Target, DNA topoisomerase IV from Flavobacteriaceae (possibly a single domain): MSFKEGHFKTYLGERKDSSNLYRTKDLQIEYYRNQTDTFHIHWISNFEYELLKVNPKSKLDSIPFKVRITAIKNNYYKFRGAYQGSDFIQTGTTHIIQE

Starting design, a 94-residue minibinder: GKVEIDLEKLTPEEKKALMSIMQYMALQGYPGLMKEAEKVKKGEKSPKMSIEEIKASIKFLEDVNYKGKYPLLRGSPELEKAYRLLKRILKEAQ

Here is the predicted structure of the unmutated complex.
Amino acid sequence: MSFKEGHFKTYLGERKDSSNLYRTKDLQIEYYRNQTDTFHIHWISNFEYELLKVNPKSKLDSIPFKVRITAIKNNYYKFRGAYQGSDFIQTGTTHIIQE
Amino acid sequence: GKVEIDLEKLTPEEKKALMSIMQYMALQGYPGLMKEAEKVKKGEKSPKMSIEEIKASIKFLEDVNYKGKYPLLRGSPELEKAYRLLKRILKEAQ
């Protein structure tokens, strides 16, 4: 199974709800409630990628969000992520949606 | 004027939350807060924030926690803790 392209569900931090993610070679499109956010995605390795907001609206949007995959299971991975220049660590899981 | 924040009155979790928000605000146009974040990281005496910096930090945290403007930061208990801490500090400074 590949995590680089397709349809996924993501849980961020301690949120109990999820977002829907669609990944192409170059983009990650996130749908959460009534909001759509599009990111450039760049894979550094099989276990590391960066997200950068398409059409940034703030200084923070212009900073890469770096993600490291920390565990892989059958249908999902765990990750840690941070904006470049910050010691803050966001966590979450991303799950494959079949179909 | 600047508000002194007494680190001895903060829990370890509050100190980490304070350092994190100072770093984010430094990246967003308040560069002096990077130096204050380093004081928190090193356990040095009382870091300082202006009322303007505190209010801007609170607005950023509202944008994260309640407005959806920074979706990658969603669900962070650390940033929710920073919000509550800064609201308390602002109230006590007025």

The site combines hydrophobic patches with charged loops. Target Phe39, Leu51 and Phe65, all on strands, receive Leu72 from the loop between binder helices 3 and 4. In the same loop, binder Arg74 forms a salt bridge with target Glu30. Binder helices 1 and 4 gather around target Phe88, next to the acidic Asp87, while target Leu60 offers another nonpolar surface.

All structures and binding effects here are model predictions, and none is an experimental finding. Each step mutates the best design so far, called the parent sequence, and is compared with it.

## Step 1: Phe60→Trp and Leu72→Thr

This variant's affinity is estimated to be far lower than that of the parent sequence. Binder Trp60 largely loses the contact with target Leu60. Binder Thr72 hydrogen-bonds to target Tyr83 but no longer reaches Leu51. A short polar residue plausibly suits this hydrophobic patch poorly, though either mutation could be responsible.

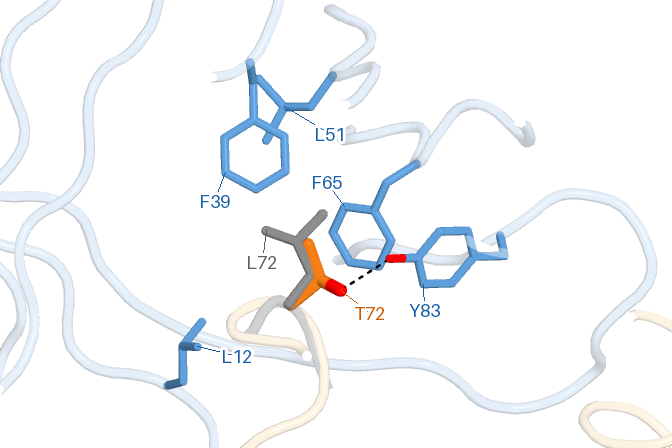
Leu72→Thr near target Phe39, Leu51, Phe65 and Tyr83, with the old side chain gray, the new one orange and target residues blue. These views use one predicted model apiece and draw its polar contacts as dashes; the description keeps to bonds found in a majority of the models.

## Step 2: Leu27→Phe and Arg74→Gly

With these mutations, the complex is predicted to form less readily. In binder helix 1, Phe27 extends its contacts beyond target Ile63 to Leu60, Gly85 and Ser86. Binder Gly74, lacking a side chain, gives up the salt bridge to target Glu30 and the packing against Leu12, Arg15 and Tyr32, which may outweigh that gain.

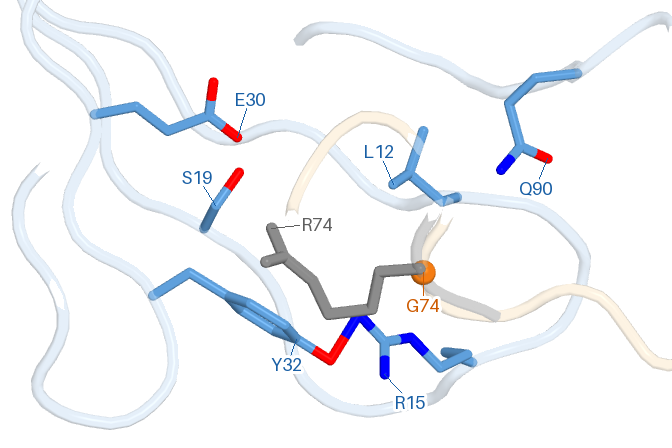
Arg74→Gly near target Leu12, Arg15, Glu30 and Tyr32.

## Step 3: Ser76→Thr and Glu78→Gln

Predicted affinity for this pair is compromised. Both original binder residues lie against target Phe88. Binder Gln78 stays there, but Thr76 only grazes the ring. Farther away, binder Gln23 loses its hydrogen bonds to target Asp87, suggesting a shift in pose that cannot be assigned to either mutation alone.

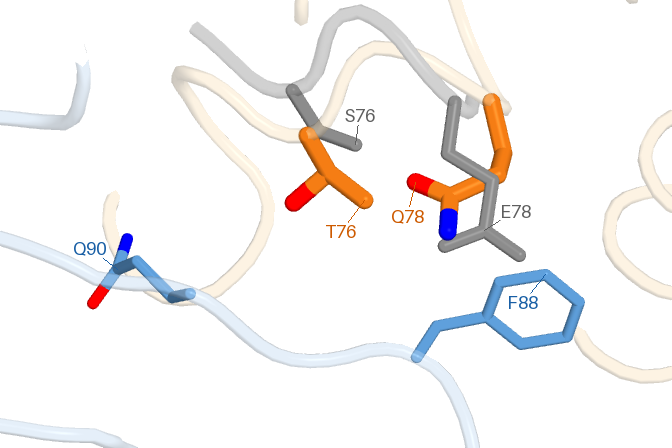
Ser76→Thr and Glu78→Gln beside target Phe88 and Gln90.

## Step 4: Leu72→Arg and Arg74→Lys

Owing to these loop mutations, the modelled interaction is severely undermined. Binder Arg72 takes over the salt bridge to target Glu30, while binder Lys74 keeps only a backbone hydrogen bond to target Gln90. The arginine also brings a charged side chain against target Phe39, Leu51 and Phe65, where shedding water is probably costly.

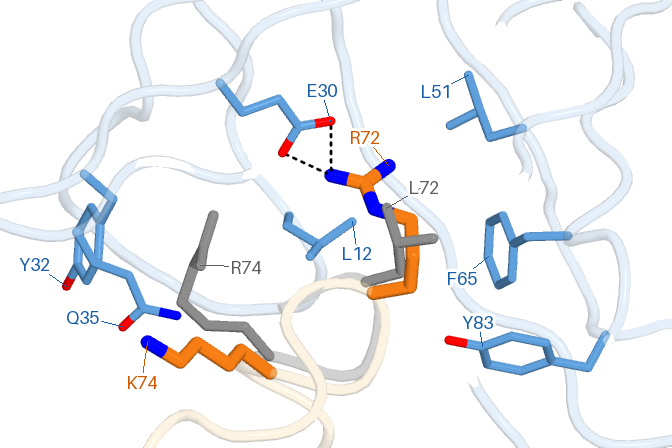
Leu72→Arg and Arg74→Lys near target Glu30, Leu51, Phe65 and Tyr83.

## Step 5: Phe60→Tyr

Relative to the parent sequence, Phe60→Tyr is expected to bind far worse. This helix 3 residue nearly loses touch with target Leu60, and binder Tyr70 stops packing against target Ser58. The only addition is a hydroxyl, so the position seems sensitive to extra size or polarity, although the contacts hardly explain so large a drop.

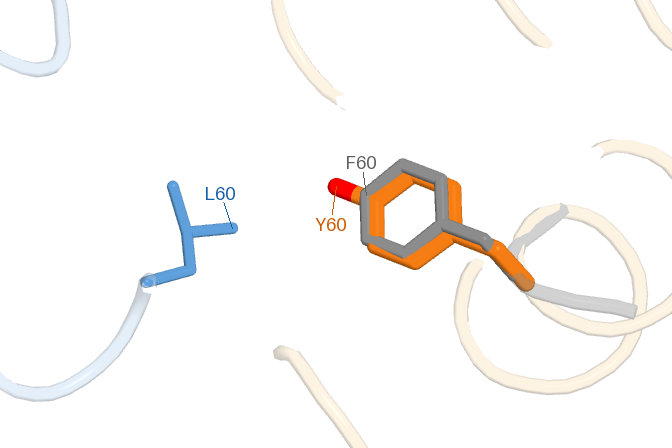
Phe60→Tyr beside target Leu60.

## Step 6: Leu72→Val and Leu79→Tyr

The model says this pair greatly weakens the interface. Binder Val72 is nonpolar but, like threonine, falls short of target Leu51, hinting that reach matters. In helix 4, binder Tyr79 still meets target Phe88, but binder Tyr24 and Leu73 lose that ring. Either disturbance could contribute.

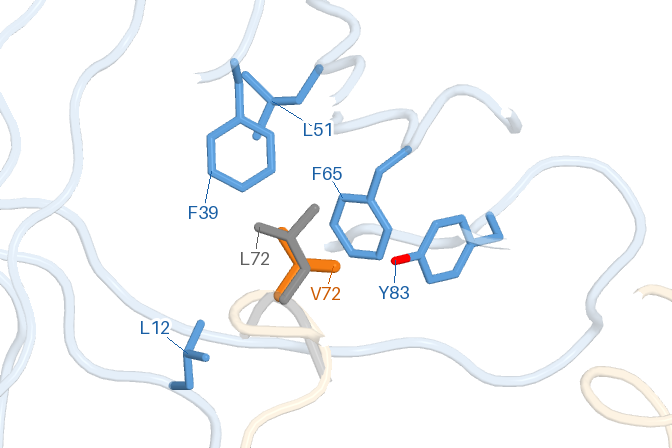
Leu72→Val near target Phe39, Leu51, Phe65 and Tyr83.

## Step 7: Leu27→Phe

The Leu27→Phe variant's affinity is estimated to be close to that of the parent sequence, which stays in place. The ring keeps target Ile63 and adds Gly85 and Ser86, to no evident benefit. Since this mutation is neutral alone, Arg74→Gly is the likely cause of the loss in step 2.

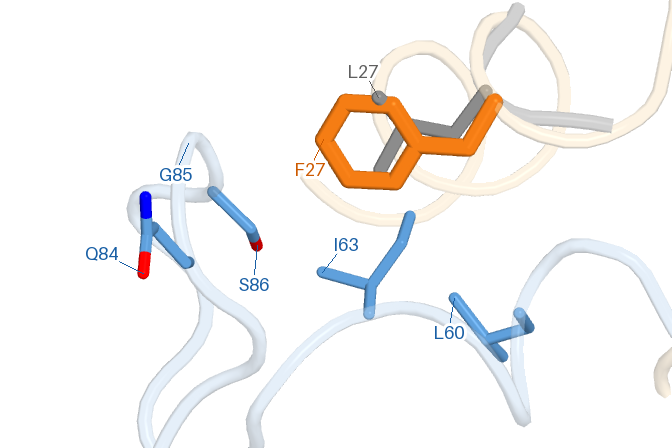
Leu27→Phe near target Ile63, Gly85 and Ser86.

## Step 8: Pro77→Tyr

Upon Pro77→Tyr, the complex is predicted to form more readily, and the variant becomes the parent sequence. At the start of binder helix 4, proline touches only target Glu14. Tyrosine lies against both Glu14 and Arg15 of the target and makes a backbone hydrogen bond to Glu14. The gain plausibly comes from a broader side chain and a backbone NH, which proline lacks. Binder Arg74 also gains hydrogen bonds to the target backbone at Thr10 and Asp17.

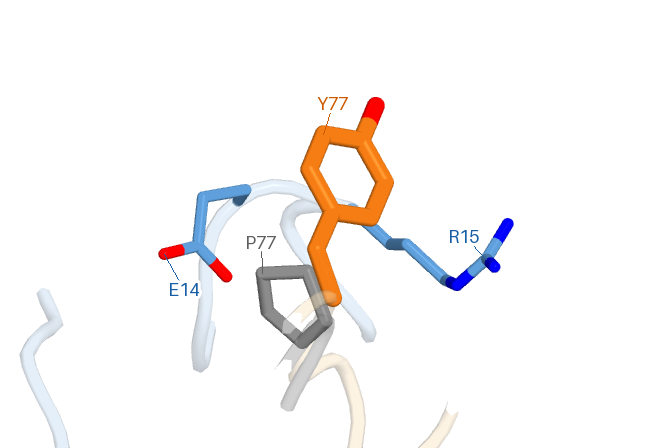
Pro77→Tyr beside target Glu14 and Arg15.

## Step 9: Glu78→Thr

Predicted affinity for Glu78→Thr is essentially unaltered, and the mutation is not kept. Threonine rests against target Phe88 as glutamate does, so this helix 4 contact apparently needs no negative charge.

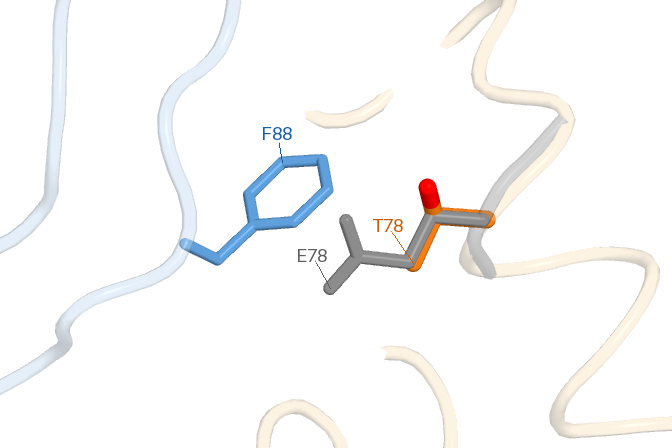
Glu78→Thr beside target Phe88.

## Step 10: Tyr24→Thr and Gly75→Arg

These mutations undermine the computed interaction. Binder Tyr24 spans target Leu60, Tyr83, Ser86 and Phe88, a surface that threonine scarcely reaches. Binder Arg75 loses glycine's backbone hydrogen bonds with target Glu14 and Arg15, and puts positive charge near target Arg15 and Arg33. Lost contacts and repulsion are both plausible causes.

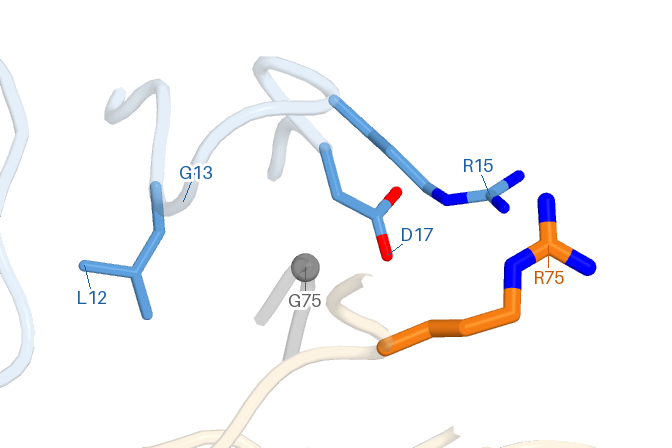
Gly75→Arg near target Leu12, Gly13, Arg15 and Asp17.

## Step 11: Leu73→Lys and Glu80→Asp

Relative to the parent sequence, this variant is expected to bind far worse. It has no reliable modelled position on the target, so its contacts are unknown. Beforehand, binder Leu73 sits against target Tyr83 and Phe88, while binder Glu80 only brushes target Arg15. A charge beside those aromatic rings is the likelier problem, but it is not tested alone.

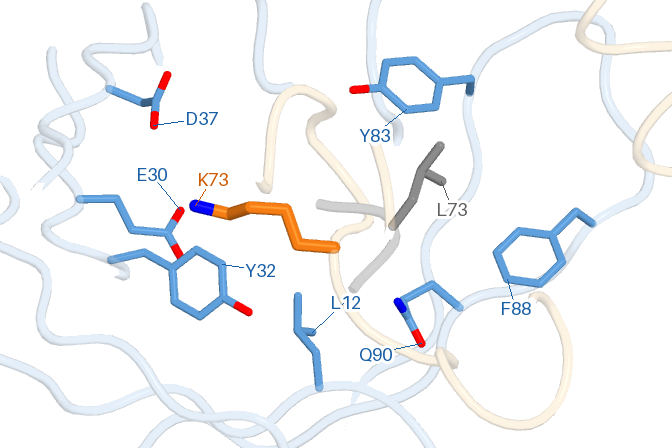
Leu73→Lys, laid onto the pose of the parent sequence, near target Tyr83, Phe88 and Gln90.

## Step 12: Lys67→Ile and Tyr70→Gly

The model says this pair sharply weakens the interface, and again the placement is too uncertain to interpret. In the parent sequence, binder Lys67 hardly contacts target Gln35, whereas binder Tyr70 hydrogen-bonds to target Ser58 and covers Leu60. Glycine would remove those side-chain contacts and might loosen the binder loop.

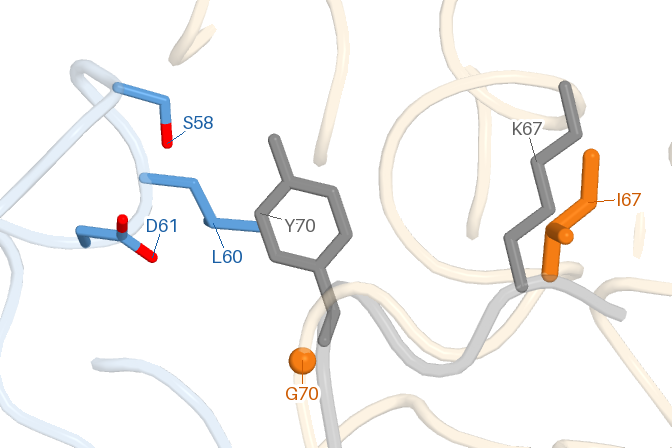
Lys67→Ile and Tyr70→Gly with target Ser58, Leu60 and Asp61.

## Step 13: Glu78→Ile

The Glu78→Ile variant's estimated affinity is close to that of the parent sequence, so glutamate stays. Isoleucine also lies against target Phe88. With acidic, polar and nonpolar residues faring alike, this position looks permissive, which tentatively points to Ser76→Thr in step 3.

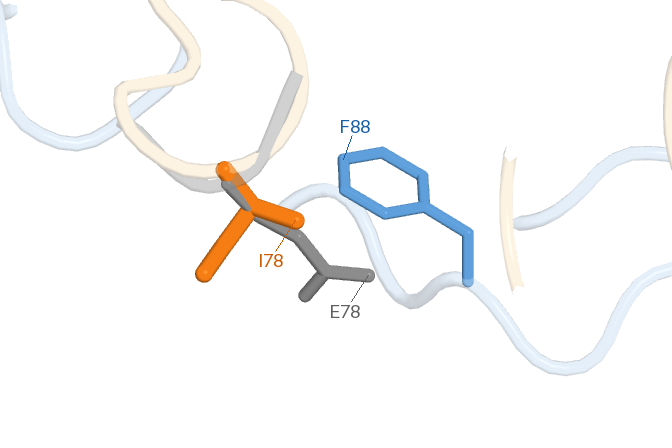
Glu78→Ile beside target Phe88.

## Step 14: Lys41→Gln

Upon Lys41→Gln, the complex is predicted to form about as readily, and the parent sequence is unchanged. Binder helix 2 loses its salt bridge to target Asp87. That ion pair seems to add little, perhaps because water competes for both charges.

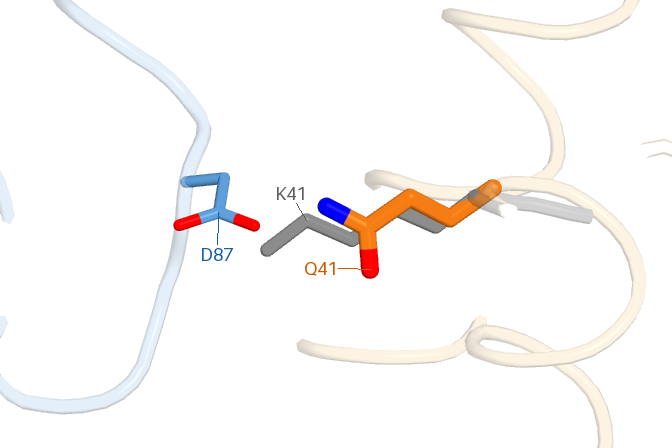
Lys41→Gln beside target Asp87.

## Step 15: Leu72→Val and Gly75→Met

Predicted affinity for this pair is heavily compromised. Binder Val72 again misses target Leu51, and here also loses its backbone hydrogen bond to target Gln90. Binder Met75 forfeits the backbone pairing with target Glu14 and Arg15. Since uncharged methionine does so just as arginine does, the pairing may depend on glycine's small size or flexibility.

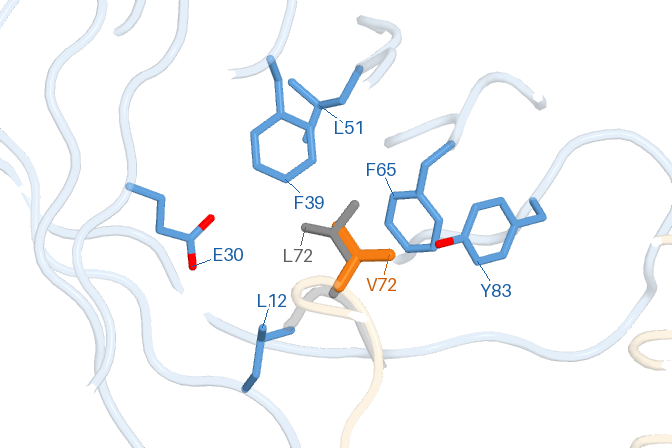
Leu72→Val with target Phe39, Leu51, Phe65 and Tyr83.

## Step 16: Ser20→His and Tyr24→Leu

These helix 1 mutations reinforce the modelled interaction, and both enter the parent sequence. Where serine only skims target Phe88, binder His20 lies against target Asp87 and Phe88 and hydrogen-bonds to the Asp87 backbone. Binder Leu24 retains only target Phe88 among tyrosine's partners, while binder Gln23 gains a hydrogen bond to target Ser86. The helix appears to fit this target loop better, though the credit cannot be divided.

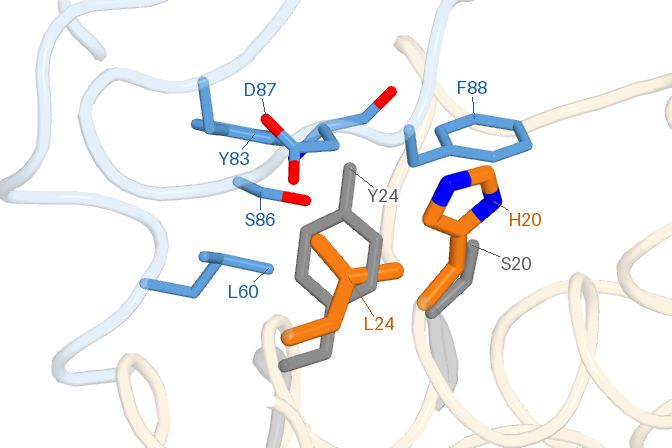
Ser20→His and Tyr24→Leu near target Ser86, Asp87 and Phe88.

## Step 17: Tyr70→Lys and Arg74→Lys

Relative to the parent sequence, this variant is expected to bind about the same, and it is not adopted. Binder Lys70 keeps target Leu60, adding a hydrogen bond to Ser58 and a salt bridge to Asp61. Binder Lys74 loses arginine's salt bridge to target Asp17 but holds Glu30, Leu12 and Tyr32. Lysine can evidently serve here, which casts suspicion on Leu72→Arg in step 4.

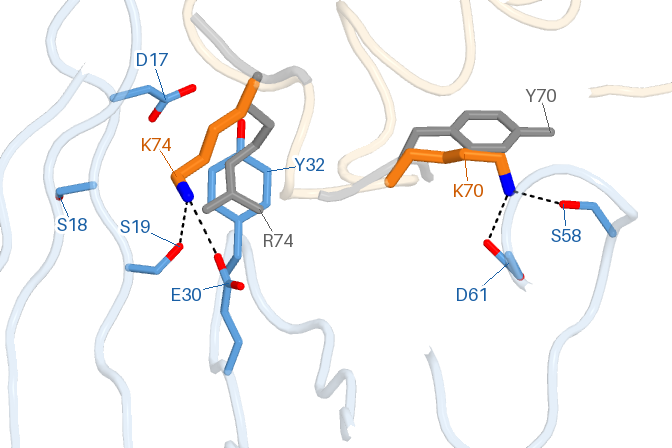
Tyr70→Lys and Arg74→Lys near target Asp17, Glu30, Ser58 and Asp61.

## Step 18: Leu73→Thr

The model says Leu73→Thr leaves the interface about as strong, so leucine stays. Threonine maintains the packing against target Tyr83 and Phe88, and a backbone hydrogen bond to target Gln90 shifts from binder position 72 to 73. A small, uncharged polar residue thus seems acceptable here.

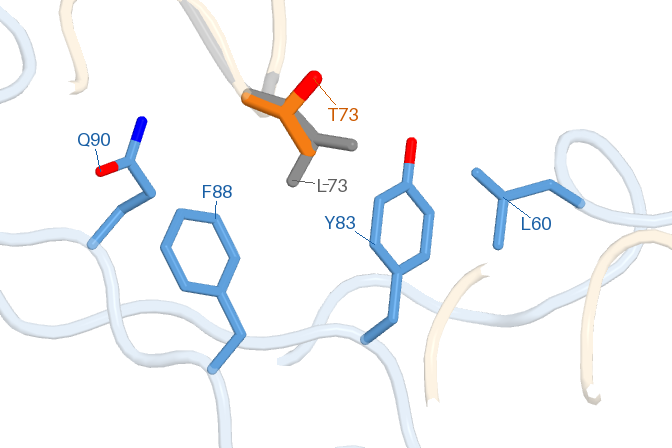
Leu73→Thr near target Tyr83, Phe88 and Gln90.

## The resulting design

The best design carries Ser20→His, Tyr24→Leu and Pro77→Tyr. It is predicted to bind far better than the starting design, with a confidently modelled interface.

Final sequence: GKVEIDLEKLTPEEKKALMHIMQLMALQGYPGLMKEAEKVKKGEKSPKMSIEEIKASIKFLEDVNYKGKYPLLRGSYELEKAYRLLKRILKEAQ

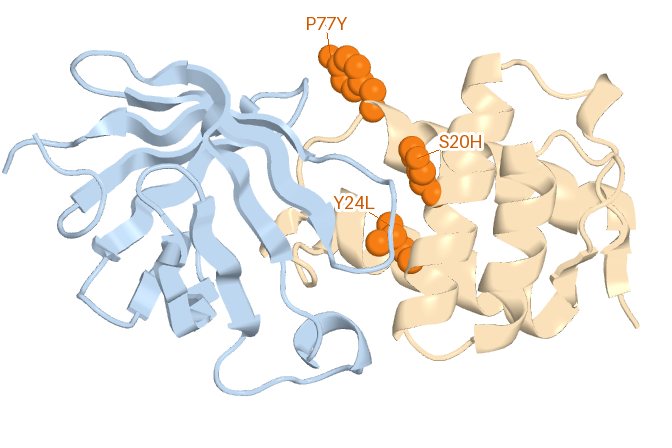
The whole final complex, with the target pale blue, the binder pale orange and side chains that differ from the start as orange spheres.

The predictions favor a binder loop with leucine at 72, reaching across target Phe39, Leu51 and Phe65, a long positive side chain at 74 for target Glu30, and glycine at 75 for backbone pairing. Around that loop, they favor binder Phe60 against target Leu60, binder Tyr77 against target Glu14 and Arg15, and binder His20 together with Leu24 at target Phe88. Binder positions 27, 41, 73 and 78 allow some variation, as does 70, where lysine is tolerated alongside Lys74.

The predictions argue against tyrosine at binder position 60. On the less direct evidence of paired mutations, they also disfavor tryptophan there, shorter or charged residues at 72, lysine at 73, glycine at 70 or 74, and bulky side chains at 75.